Student: A lone cysteine sits among the many glutamates of this site on a bacterial stress-response A/B barrel domain-containing protein. How does the antibody Fv meet it?

Target: MIKHVVMWEFKDQAAGNTKEENIELAAEKLCSLKDLVEQIKFLEVGKNINQSGAAYELVLITEFESSADLDQYQIHPEHEKVKTFIGEVAAKRVLVDYEK

Starting design: VH: QVQLVQSGAEVKKPGASVKVSCKASGYDFHYFRISWVRQAPGQGIEWMGWISPFFDRTNYAQKVQGRVTMTTDRSTSTAYMDLRSLRSDDTAVYYCARHRLFPPDNPSVPKLTDVWGQGTTVTVSS VL: DVVMTQSPLSLPVTLGQPASISCRSSQSLVDSFGNTLLNWFQQRPGQSPRRLIYKVSNRDSGVPDRFSGSGSGTDFTLKISRVEAEDVGFYYCMQQNIRSATFGGGTKVEIK

The two are predicted to dock like this:
Amino acid sequence: MIKHVVMWEFKDQAAGNTKEENIELAAEKLCSLKDLVEQIKFLEVGKNINQSGAAYELVLITEFESSADLDQYQIHPEHEKVKTFIGEVAAKRVLVDYEK
Amino acid sequence: QVQLVQSGAEVKKPGASVKVSCKASGYDFHYFRISWVRQAPGQGIEWMGWISPFFDRTNYAQKVQGRVTMTTDRSTSTAYMDLRSLRSDDTAVYYCARHRLFPPDNPSVPKLTDVWGQGTTVTVSS
Amino acid sequence: DVVMTQSPLSLPVTLGQPASISCRSSQSLVDSFGNTLLNWFQQRPGQSPRRLIYKVSNRDSGVPDRFSGSGSGTDFTLKISRVEAEDVGFYYCMQQNIRSATFGGGTKVEIK
């Protein structure tokens, strides 16, 4: 199993929406991928509750059976649509992929 | 299968309160807003507001602001709409619905389609 | 606030003939991504509303191709190319954005 963990910080305002509105849109779009991309075996989206300056604002946690399945997810048309939206509204992105 | 199942019909007197439940199944309740609308007899559909379980936030239509409270219970995947200080013109069928913030480009995936509850008739009469 | 105005309020039609319903918004419905979040709903007698059209012109799953939507900016139209008996009921336009939604007043379609 491969874990794919991504975290974002968002712009204060983008796409005509507030930061909080864009985080909510991102969460809905990310959650929907579970039903659109068969390679995803687990998906969770989490809102940050930490108030420190080190905290990011949204996390995606996904699991895949193999690196090949993760690669297929990365190029999936539905993933590309979500990536395009998040690219317009996010300020920072970090990730960790690991084997479990 | 995605479903929203509402509580049963209610008869109330003016000045009372009503609390309508809306139990979701077949999708991950936490990530999607629940909207509430109502329809008075022989009238059109009126939007009342939405609740976001993800942010624990609400937005209410101005006409019902101050009299309505929307809540959710994640452990039971249930949304609630509590309308207070009932008047005769609150007599309506009340619907919950999962309205998407961003409608999908391809509605062929059943879990991503628009979903409505069966409606709850609330009658307010002396 | 966005106001949605529908016409006509009542639309008696002959079976097999076309029907056309108009919806106008008080302001442009185009968002910053160029999307127009204008929907059409059908409510058959005794039933919950059902979405027919989303984003102006896209038919929802299972909606017959005799239903079509069109329009831009502030003016929108739902057309039924050949009315069937099962099309009797109310039709509503609805705009939505991230903050709220607004329904039109509705149009009753009935067989004359």
């Amino acid at each position: 199993m491969i874990k794919h963990v991504v975290m974002w910080e968002f712009k204060d305002q983008a796409a005509g929406n507030t930061k909080e509105e864009n985080i909510e849109l991102a969460a809905e779009k990310l959650c929907s991928l579970k039903d659109l991309v068969e390679q995803i075996k687990f998906l969770e989206v989490g809102k940050n509750i930490n108030q420190s300056g080190a905290a990011y604002e949204l996390v995606l946690i996904t699991e895949f059976e193999s690196s090949a399945d993760l690669d297929q997810y990365q190029i999936h048309p539905e993933h590309e649509k979500v990536k395009t939206f998040i690219g317009e509204v996010a300020a920072k992105r970090v990730l960790v992929d690991y084997e479990k | 299968q995605v479903q929203l199942v509402q509580s049963g019909a209610e008869v109330k007197k003016p000045g009372a309160s009503v609390k309508v439940s809306c139990k979701a199944s077949g999708y991950d309740f936490h990530y999607f807003r629940i909207s509430w609308v109502r329809q008075a007899p022989g009238q059109g559909i009126e939007w009342m507001g939405w609740i976001s379980p993800f942010f624990d936030r609400t937005n209410y239509a101005q006409k019902v602001q101050g009299r309505v409270t929307m809540t959710t219970d994640r452990s039971t995947s249930t949304a609630y709409m509590d309308l207070r200080s009932l008047r005769s013109d609150d007599t309506a069928v009340y619907y919950c619905a999962r309205h998407r913030l961003f409608p999908p480009d391809n509605p062929s995936v059943p879990k991503l389609t628009d979903v409505w509850g069966q409606g709850t008739t609330v009658t307010v009469s002396s | 606030d966005v106001v949605m105005t529908q016409s006509p309020l009542s639309l008696p039609v002959t079976l097999g003939q076309p029907a056309s319903i108009s919806c106008r918004s008080s302001q442009s419905l185009v968002d910053s991504f160029g999307n127009t979040l204008l929907n059409w709903f059908q409510q058959r007698p005794g039933q919950s509303p059902r979405r027919l059209i989303y984003k102006v012109s896209n038919r929802d799953s299972g909606v017959p191709d005799r239903f079509s939507g069109s329009g831009s900016g502030t003016d929108f139209t739902l057309k039924i190319s050949r009315v069937e008996a099962e099309d009797v009921g109310f039709y509503y336009c609805m705009q939505q954005n991230i903050r709220s939604a607004t329904f039109g007043g509705g149009t009753k379609v009935e067989i004359k």

Tutor: That is the target's C31, which lies against VH Y31 and VH F32. Binder residues carry VH or VL, bare residues belong to the target, and numbering is sequential along each chain. Every structure and outcome here comes from computation, not from measurement.

Student: In the first trial, VH F54 rests on A27, K47 and L58, and its backbone hydrogen-bonds to K47. Is VH F54Q bad news for binding?

Tutor: Neither good nor bad, as predicted. Glutamine trades those contacts for a hydrogen bond to the V45 backbone, and VH F55 reaches A27, which may compensate. The starting design remains the current lead.

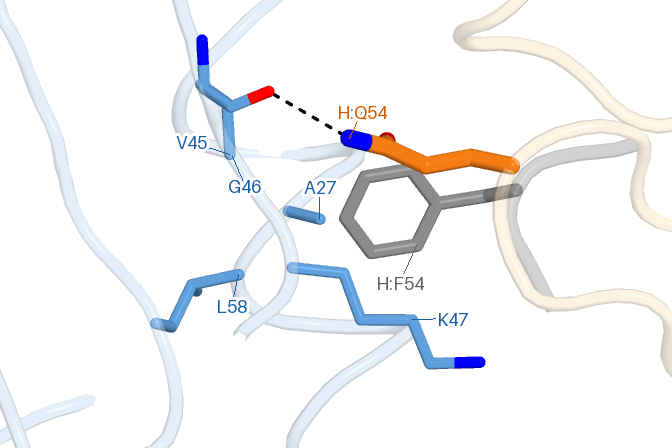
VH F54Q, with the old side chain gray, the new one orange, and target A27, V45, G46, K47 and L58 blue. Each close-up shows one of several predicted models, with close polar atoms joined by dashes; a bond that most other predictions lack is treated as absent in the text.

Student: VH F102 lies against K29. VH F102Y: good idea or bad?

Tutor: Good idea: predicted affinity rises, and this becomes the current lead. Tyrosine touches L25 as well as K29. The broader packing may outweigh a lost hydrogen bond between the VH L101 backbone and E28.

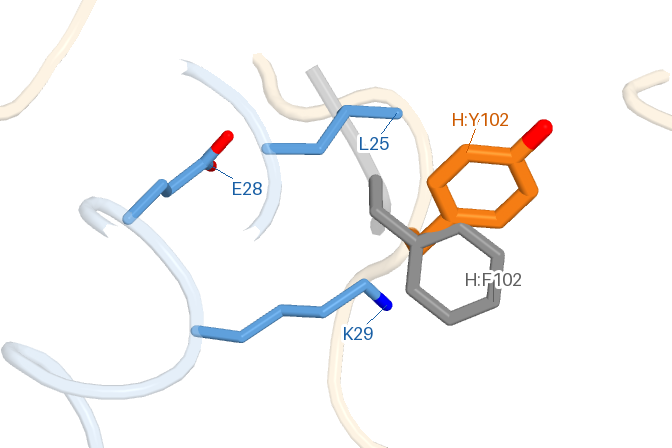
VH F102Y beside target L25, E28 and K29.

Student: VH R57 leans on E20 and forms a salt bridge with it. Does VH R57K push affinity up or down?

Tutor: Neither direction in the model, so arginine stays. Lysine packs less but keeps the bridge, suggesting that either positive side chain serves.

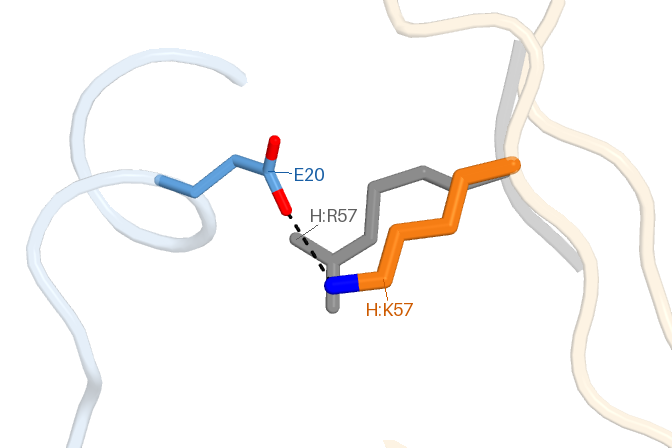
VH R57K beside target E20.

Student: VH F55 sits against E20, I23, E24 and K47. Does VH F55K enhance binding?

Tutor: No, it sharply reduces predicted binding. Lysine bridges to E20, but loses I23 and brings its positive charge close to K47. Repulsion and lost hydrophobic contact probably outweigh both that bridge and a new one from VH D56 to K47.

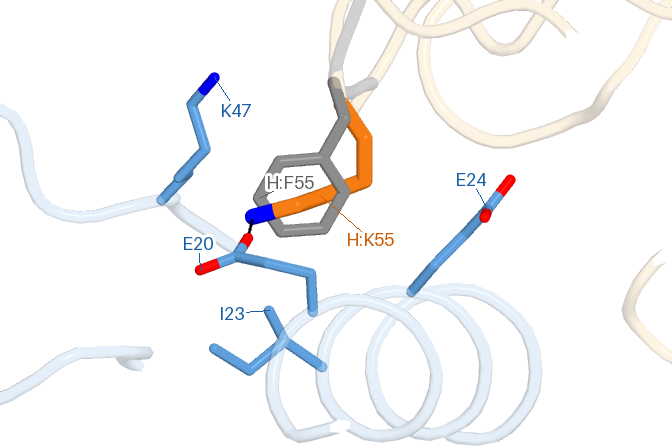
VH F55K among target E20, I23, E24 and K47.

Student: VL R99 forms a salt bridge with E21 and a hydrogen bond to the G16 backbone. Is VL R99T bad news?

Tutor: Yes, it's bad news for predicted binding. Threonine only grazes E21. Short and uncharged, it seems unable to replace either interaction.

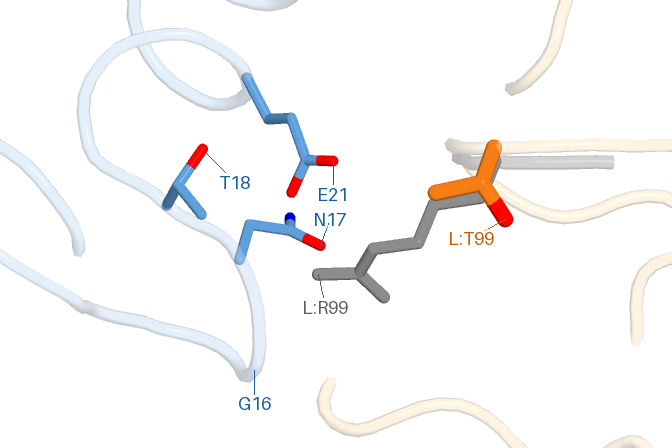
VL R99T near target G16, N17, T18 and E21.

Student: VH K111 lies along D35 and pairs with its charge. Is VH K111L a good idea or a bad one?

Tutor: Bad idea; computed binding drops steeply. Leucine finds no lasting contact with the target. VH L101 gains contacts while others slip, including VH L112 on S32, but the missing salt bridge is the likeliest cause.

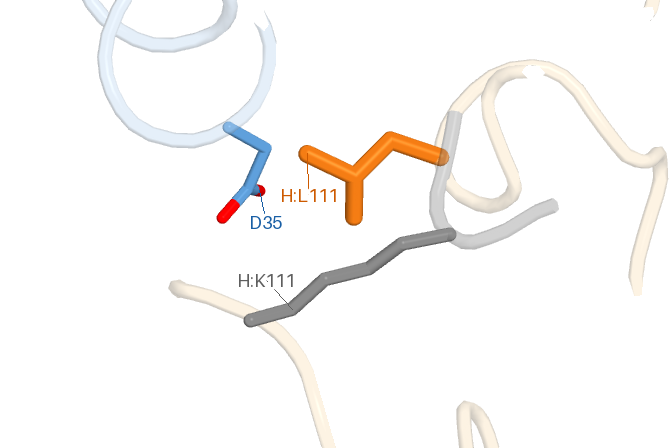
VH K111L beside target D35.

Student: VL I98 touches E21 and L25. Which way does VL I98L move affinity?

Tutor: Down, by prediction, so isoleucine stays. Leucine keeps both partners and adds N17, so the contacts don't explain the loss.

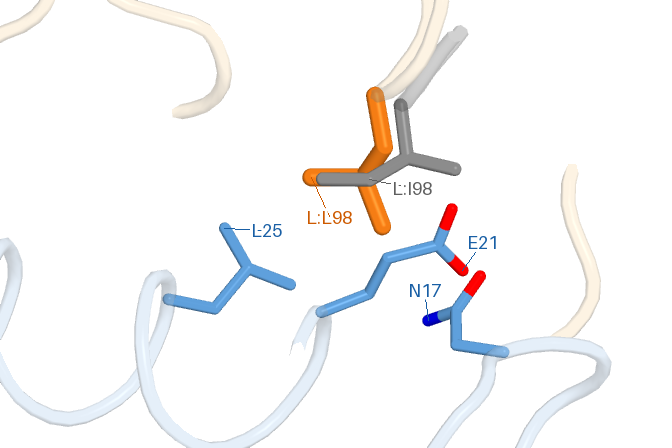
VL I98L near target N17, E21 and L25.

Student: VH L112 nestles against the target's S32, D35 and L36. Does VH L112T improve binding?

Tutor: No, it reduces modelled binding. Threonine holds none of them steadily. This stretch of helix probably needs the reach and nonpolar surface that leucine offers.

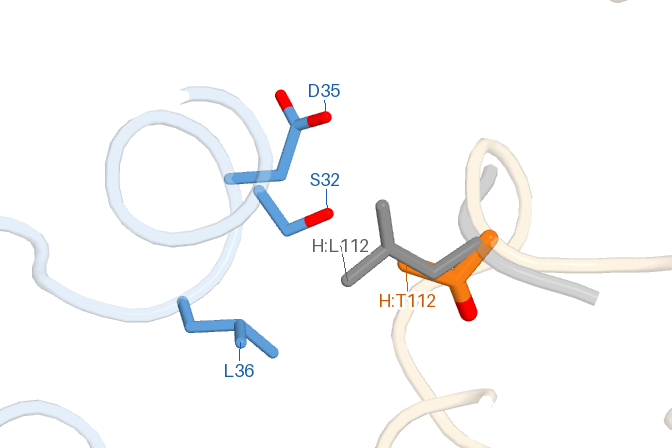
VH L112T beside target S32, D35 and L36.

Student: Back to VH F55, with its ring against E20, I23, E24 and K47. Is VH F55M bad news?

Tutor: No, it's good news for predicted binding, and the swap joins VH F102Y in the current lead. Methionine keeps the same partners, while VH F54 gains V45 and G46 and gives up its backbone bond to K47. A flexible, uncharged chain may let the neighboring ring settle, while covering I23 as lysine does not.

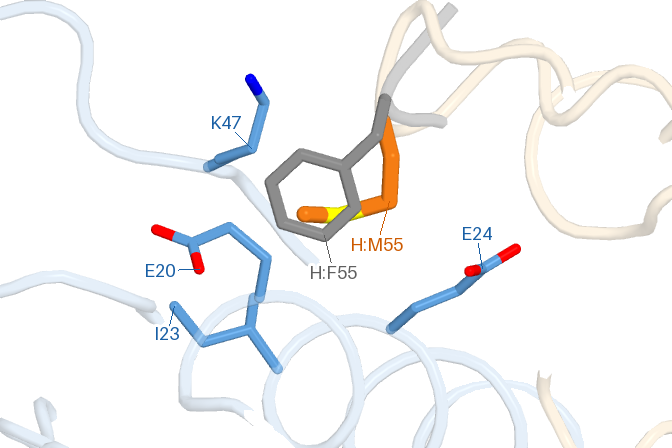
VH F55M among target E20, I23, E24 and K47.

Student: This trial repeats VL I98L on the current lead, where isoleucine still meets E21 and L25. Good idea or bad?

Tutor: Neither, really. Predicted binding holds steady, and the swap is not kept. Leucine again adds N17. Its earlier cost may depend on the surrounding design, but in neither setting does the extra contact bring a gain.

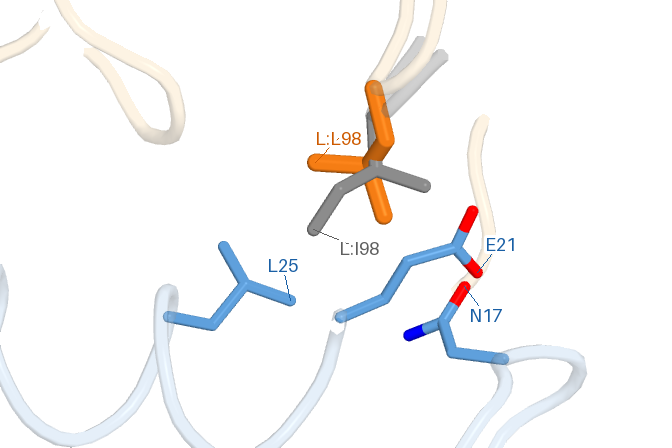
VL I98L alongside target N17, E21 and L25.

Student: VL F33 contacts A15, F85 and E88. Does VL F33T send affinity up or down?

Tutor: Neither direction, the prediction suggests, and phenylalanine stays. Threonine retains only F85, so the ring's other contacts may contribute little in this design.

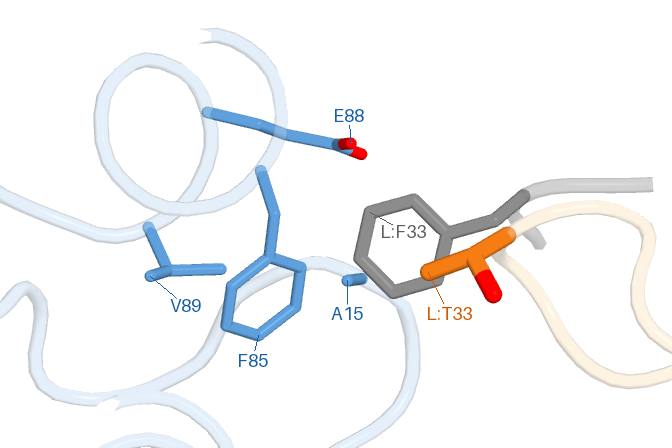
VL F33T near target A15, F85, E88 and V89.

Student: VL S32 touches A15 and hydrogen-bonds to its backbone. Does VL S32N enhance binding?

Tutor: No, computed binding is essentially unaltered, and the current lead stands. Asparagine keeps both interactions and adds G16, while VH L101 and VH Y102 lose their backbone bonds to E28. The gains and losses may cancel, or simply matter little.

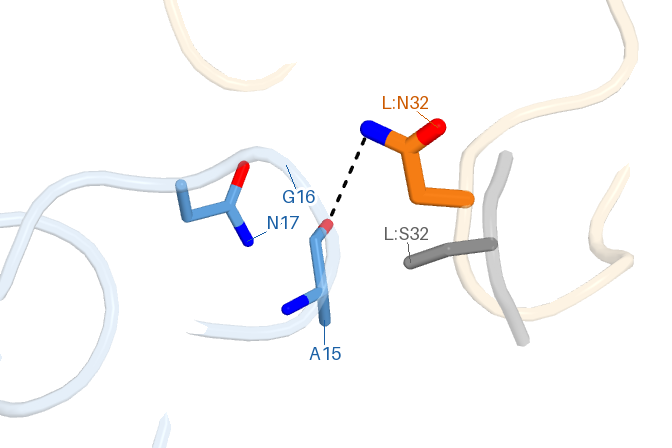
VL S32N beside target A15, G16 and N17.

Student: VH R100 makes a salt bridge with E28 and a hydrogen bond to the target's S32. Is VH R100I bad news?

Tutor: No, neither good nor bad in the model, so it isn't carried forward. Isoleucine loses both bonds and merely brushes E28. Perhaps those bonds only just repay the cost of taking a charge out of water.

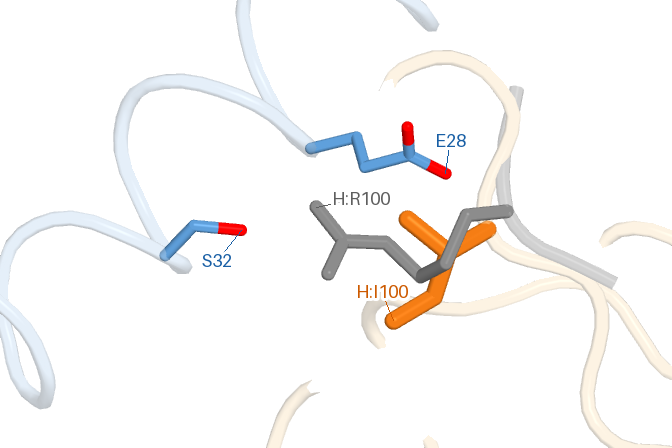
VH R100I near target E28 and S32.

Student: VH Y102 now rests on K29, with its backbone bonded to E28. VH Y102M: good idea or bad?

Tutor: Neither; expected binding holds steady, and tyrosine stays. Methionine only skims L25 and E28. A ring therefore seems dispensable here, which casts doubt on packing as the whole reason for tyrosine's earlier gain.

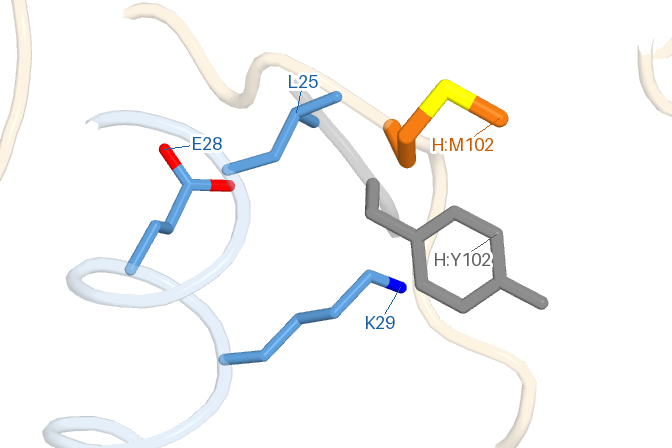
VH Y102M beside target L25, E28 and K29.

Student: With VH R100 still bonded to E28 and the target's S32, does VH R100E push affinity up or down?

Tutor: Down, as modelled. Glutamate hardly meets E28, VH K111 loses its bridge to D35, and VH L112 leaves S32. Since neutral isoleucine is tolerated, the likely trouble is placing a negative charge near acidic E28.

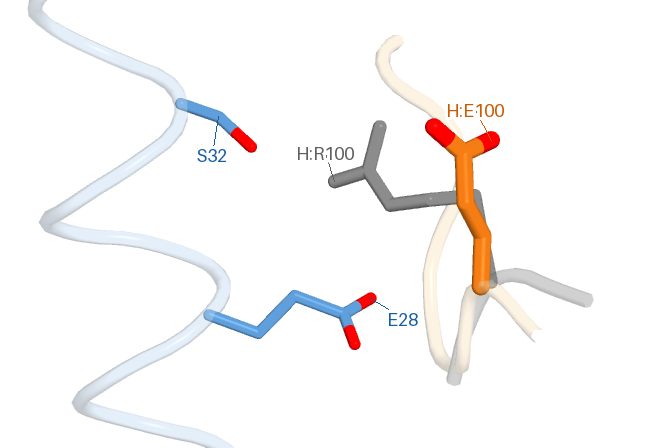
VH R100E near target E28 and S32.

Student: VH V109 has only glancing contact with D35 and L36. Does VH V109K strengthen binding?

Tutor: No, predicted binding is about the same, and valine stays. Lysine just brushes L36 and forms no bridge to D35. A positive charge apparently needs the right placement to profit from a nearby acid.

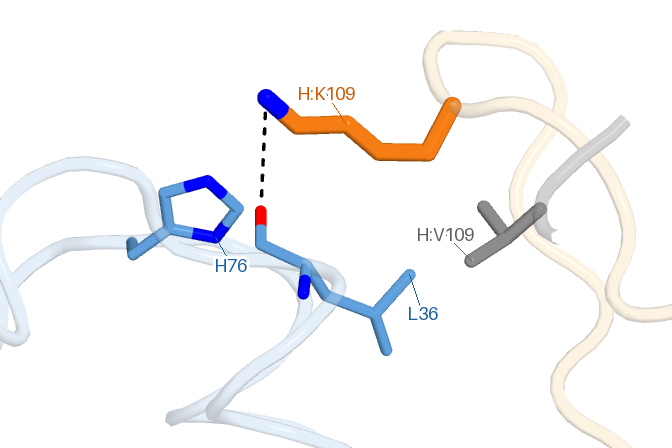
VH V109K near target L36 and H76, with the old binder laid onto the new pose.

Student: VL S32 still has its contact with A15 and its hydrogen bond to that backbone. Is VL S32G bad news?

Tutor: No, it's good news: predicted binding improves, and the swap enters the current lead. Glycine gives up the bond and scarcely reaches A15, but VL F33 gains L25 and V89, even as VH L101 loses L25 and E28. Glycine may give the loop room or flexibility that serine and asparagine don't, letting the adjacent ring find hydrophobic partners.

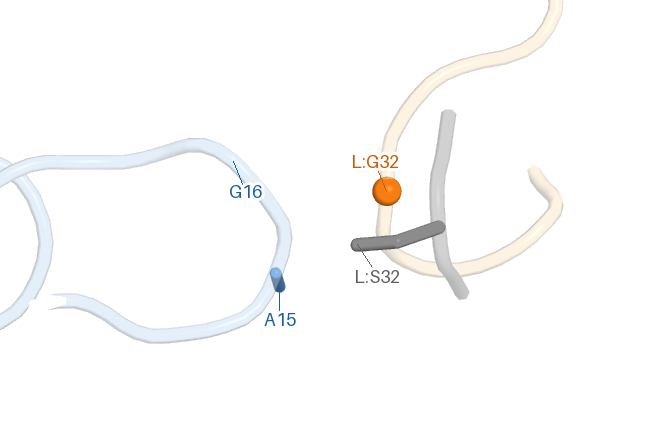
VL S32G beside target A15 and G16.

Student: VH F54 now fits against A27, V45, G46, K47 and L58. Is VH F54Y a good idea or a bad one?

Tutor: Bad idea; modelled binding drops, and phenylalanine stays. Tyrosine hydrogen-bonds to the backbones of V45 and K47 but loses G46. Polar glutamine is tolerated in the starting design, so polarity alone is an unlikely cause. A hydroxyl on the rigid ring may instead spoil the fit.

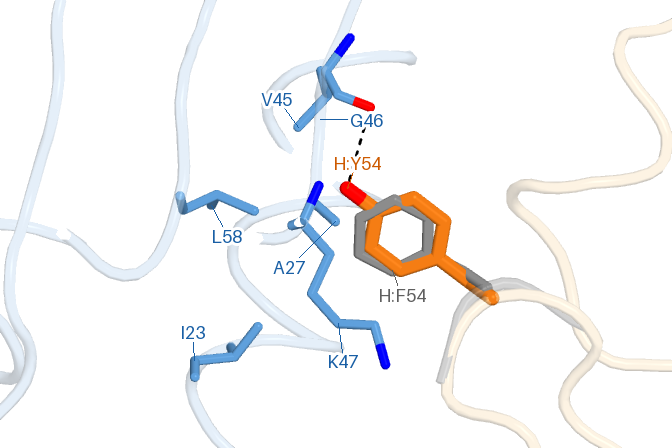
VH F54Y among target I23, A27, V45, G46, K47 and L58.

Student: Which design comes out best overall?

Tutor: The one carrying VH F55M/F102Y and VL S32G. It is predicted to bind far better than the start, with a confidently modelled interface.

Its sequence: VH: QVQLVQSGAEVKKPGASVKVSCKASGYDFHYFRISWVRQAPGQGIEWMGWISPFMDRTNYAQKVQGRVTMTTDRSTSTAYMDLRSLRSDDTAVYYCARHRLYPPDNPSVPKLTDVWGQGTTVTVSS VL: DVVMTQSPLSLPVTLGQPASISCRSSQSLVDGFGNTLLNWFQQRPGQSPRRLIYKVSNRDSGVPDRFSGSGSGTDFTLKISRVEAEDVGFYYCMQQNIRSATFGGGTKVEIK

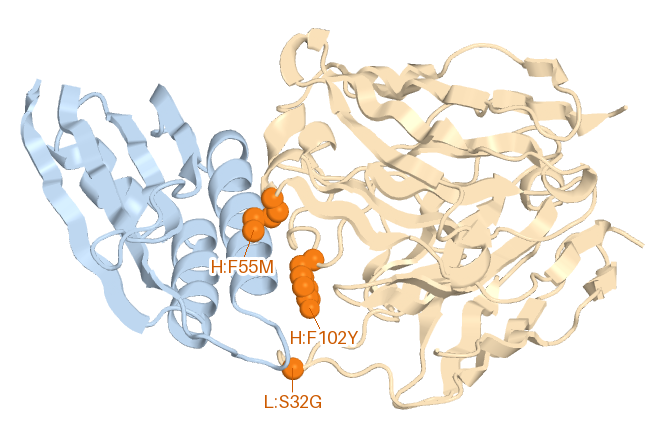
The whole final complex, with the target pale blue, the binder pale orange and the side chains that differ from the start as orange spheres.

Student: So what does this target want from a binder?

Tutor: The predictions favor well-placed positive charges facing its acidic helical surface, above all VH K111 at D35, and also VL R99 at E21. They favor nonpolar packing alongside: leucine at VH 112 against L36, methionine at VH 55 against I23, and phenylalanine at VH 54 against the strands. Tyrosine suits VH 102, although methionine does about as well. Glycine is preferred at VL 32, and isoleucine is the safer choice at VL 98. VH Y31 and VH F32 on C31, VH R33 and VH S52 on E24, and VH D105 on K81 are still there at the end, but no trial tests them.

There is some latitude at VH 57, VH 109 and VL 33, and VH 100 accepts isoleucine. The predictions argue against a charge near its like, as with lysine at VH 55 or glutamate at VH 100. They also disfavor removing the bridges to D35 and E21, putting a small polar residue at VH 112, and adding a hydroxyl to the ring at VH 54.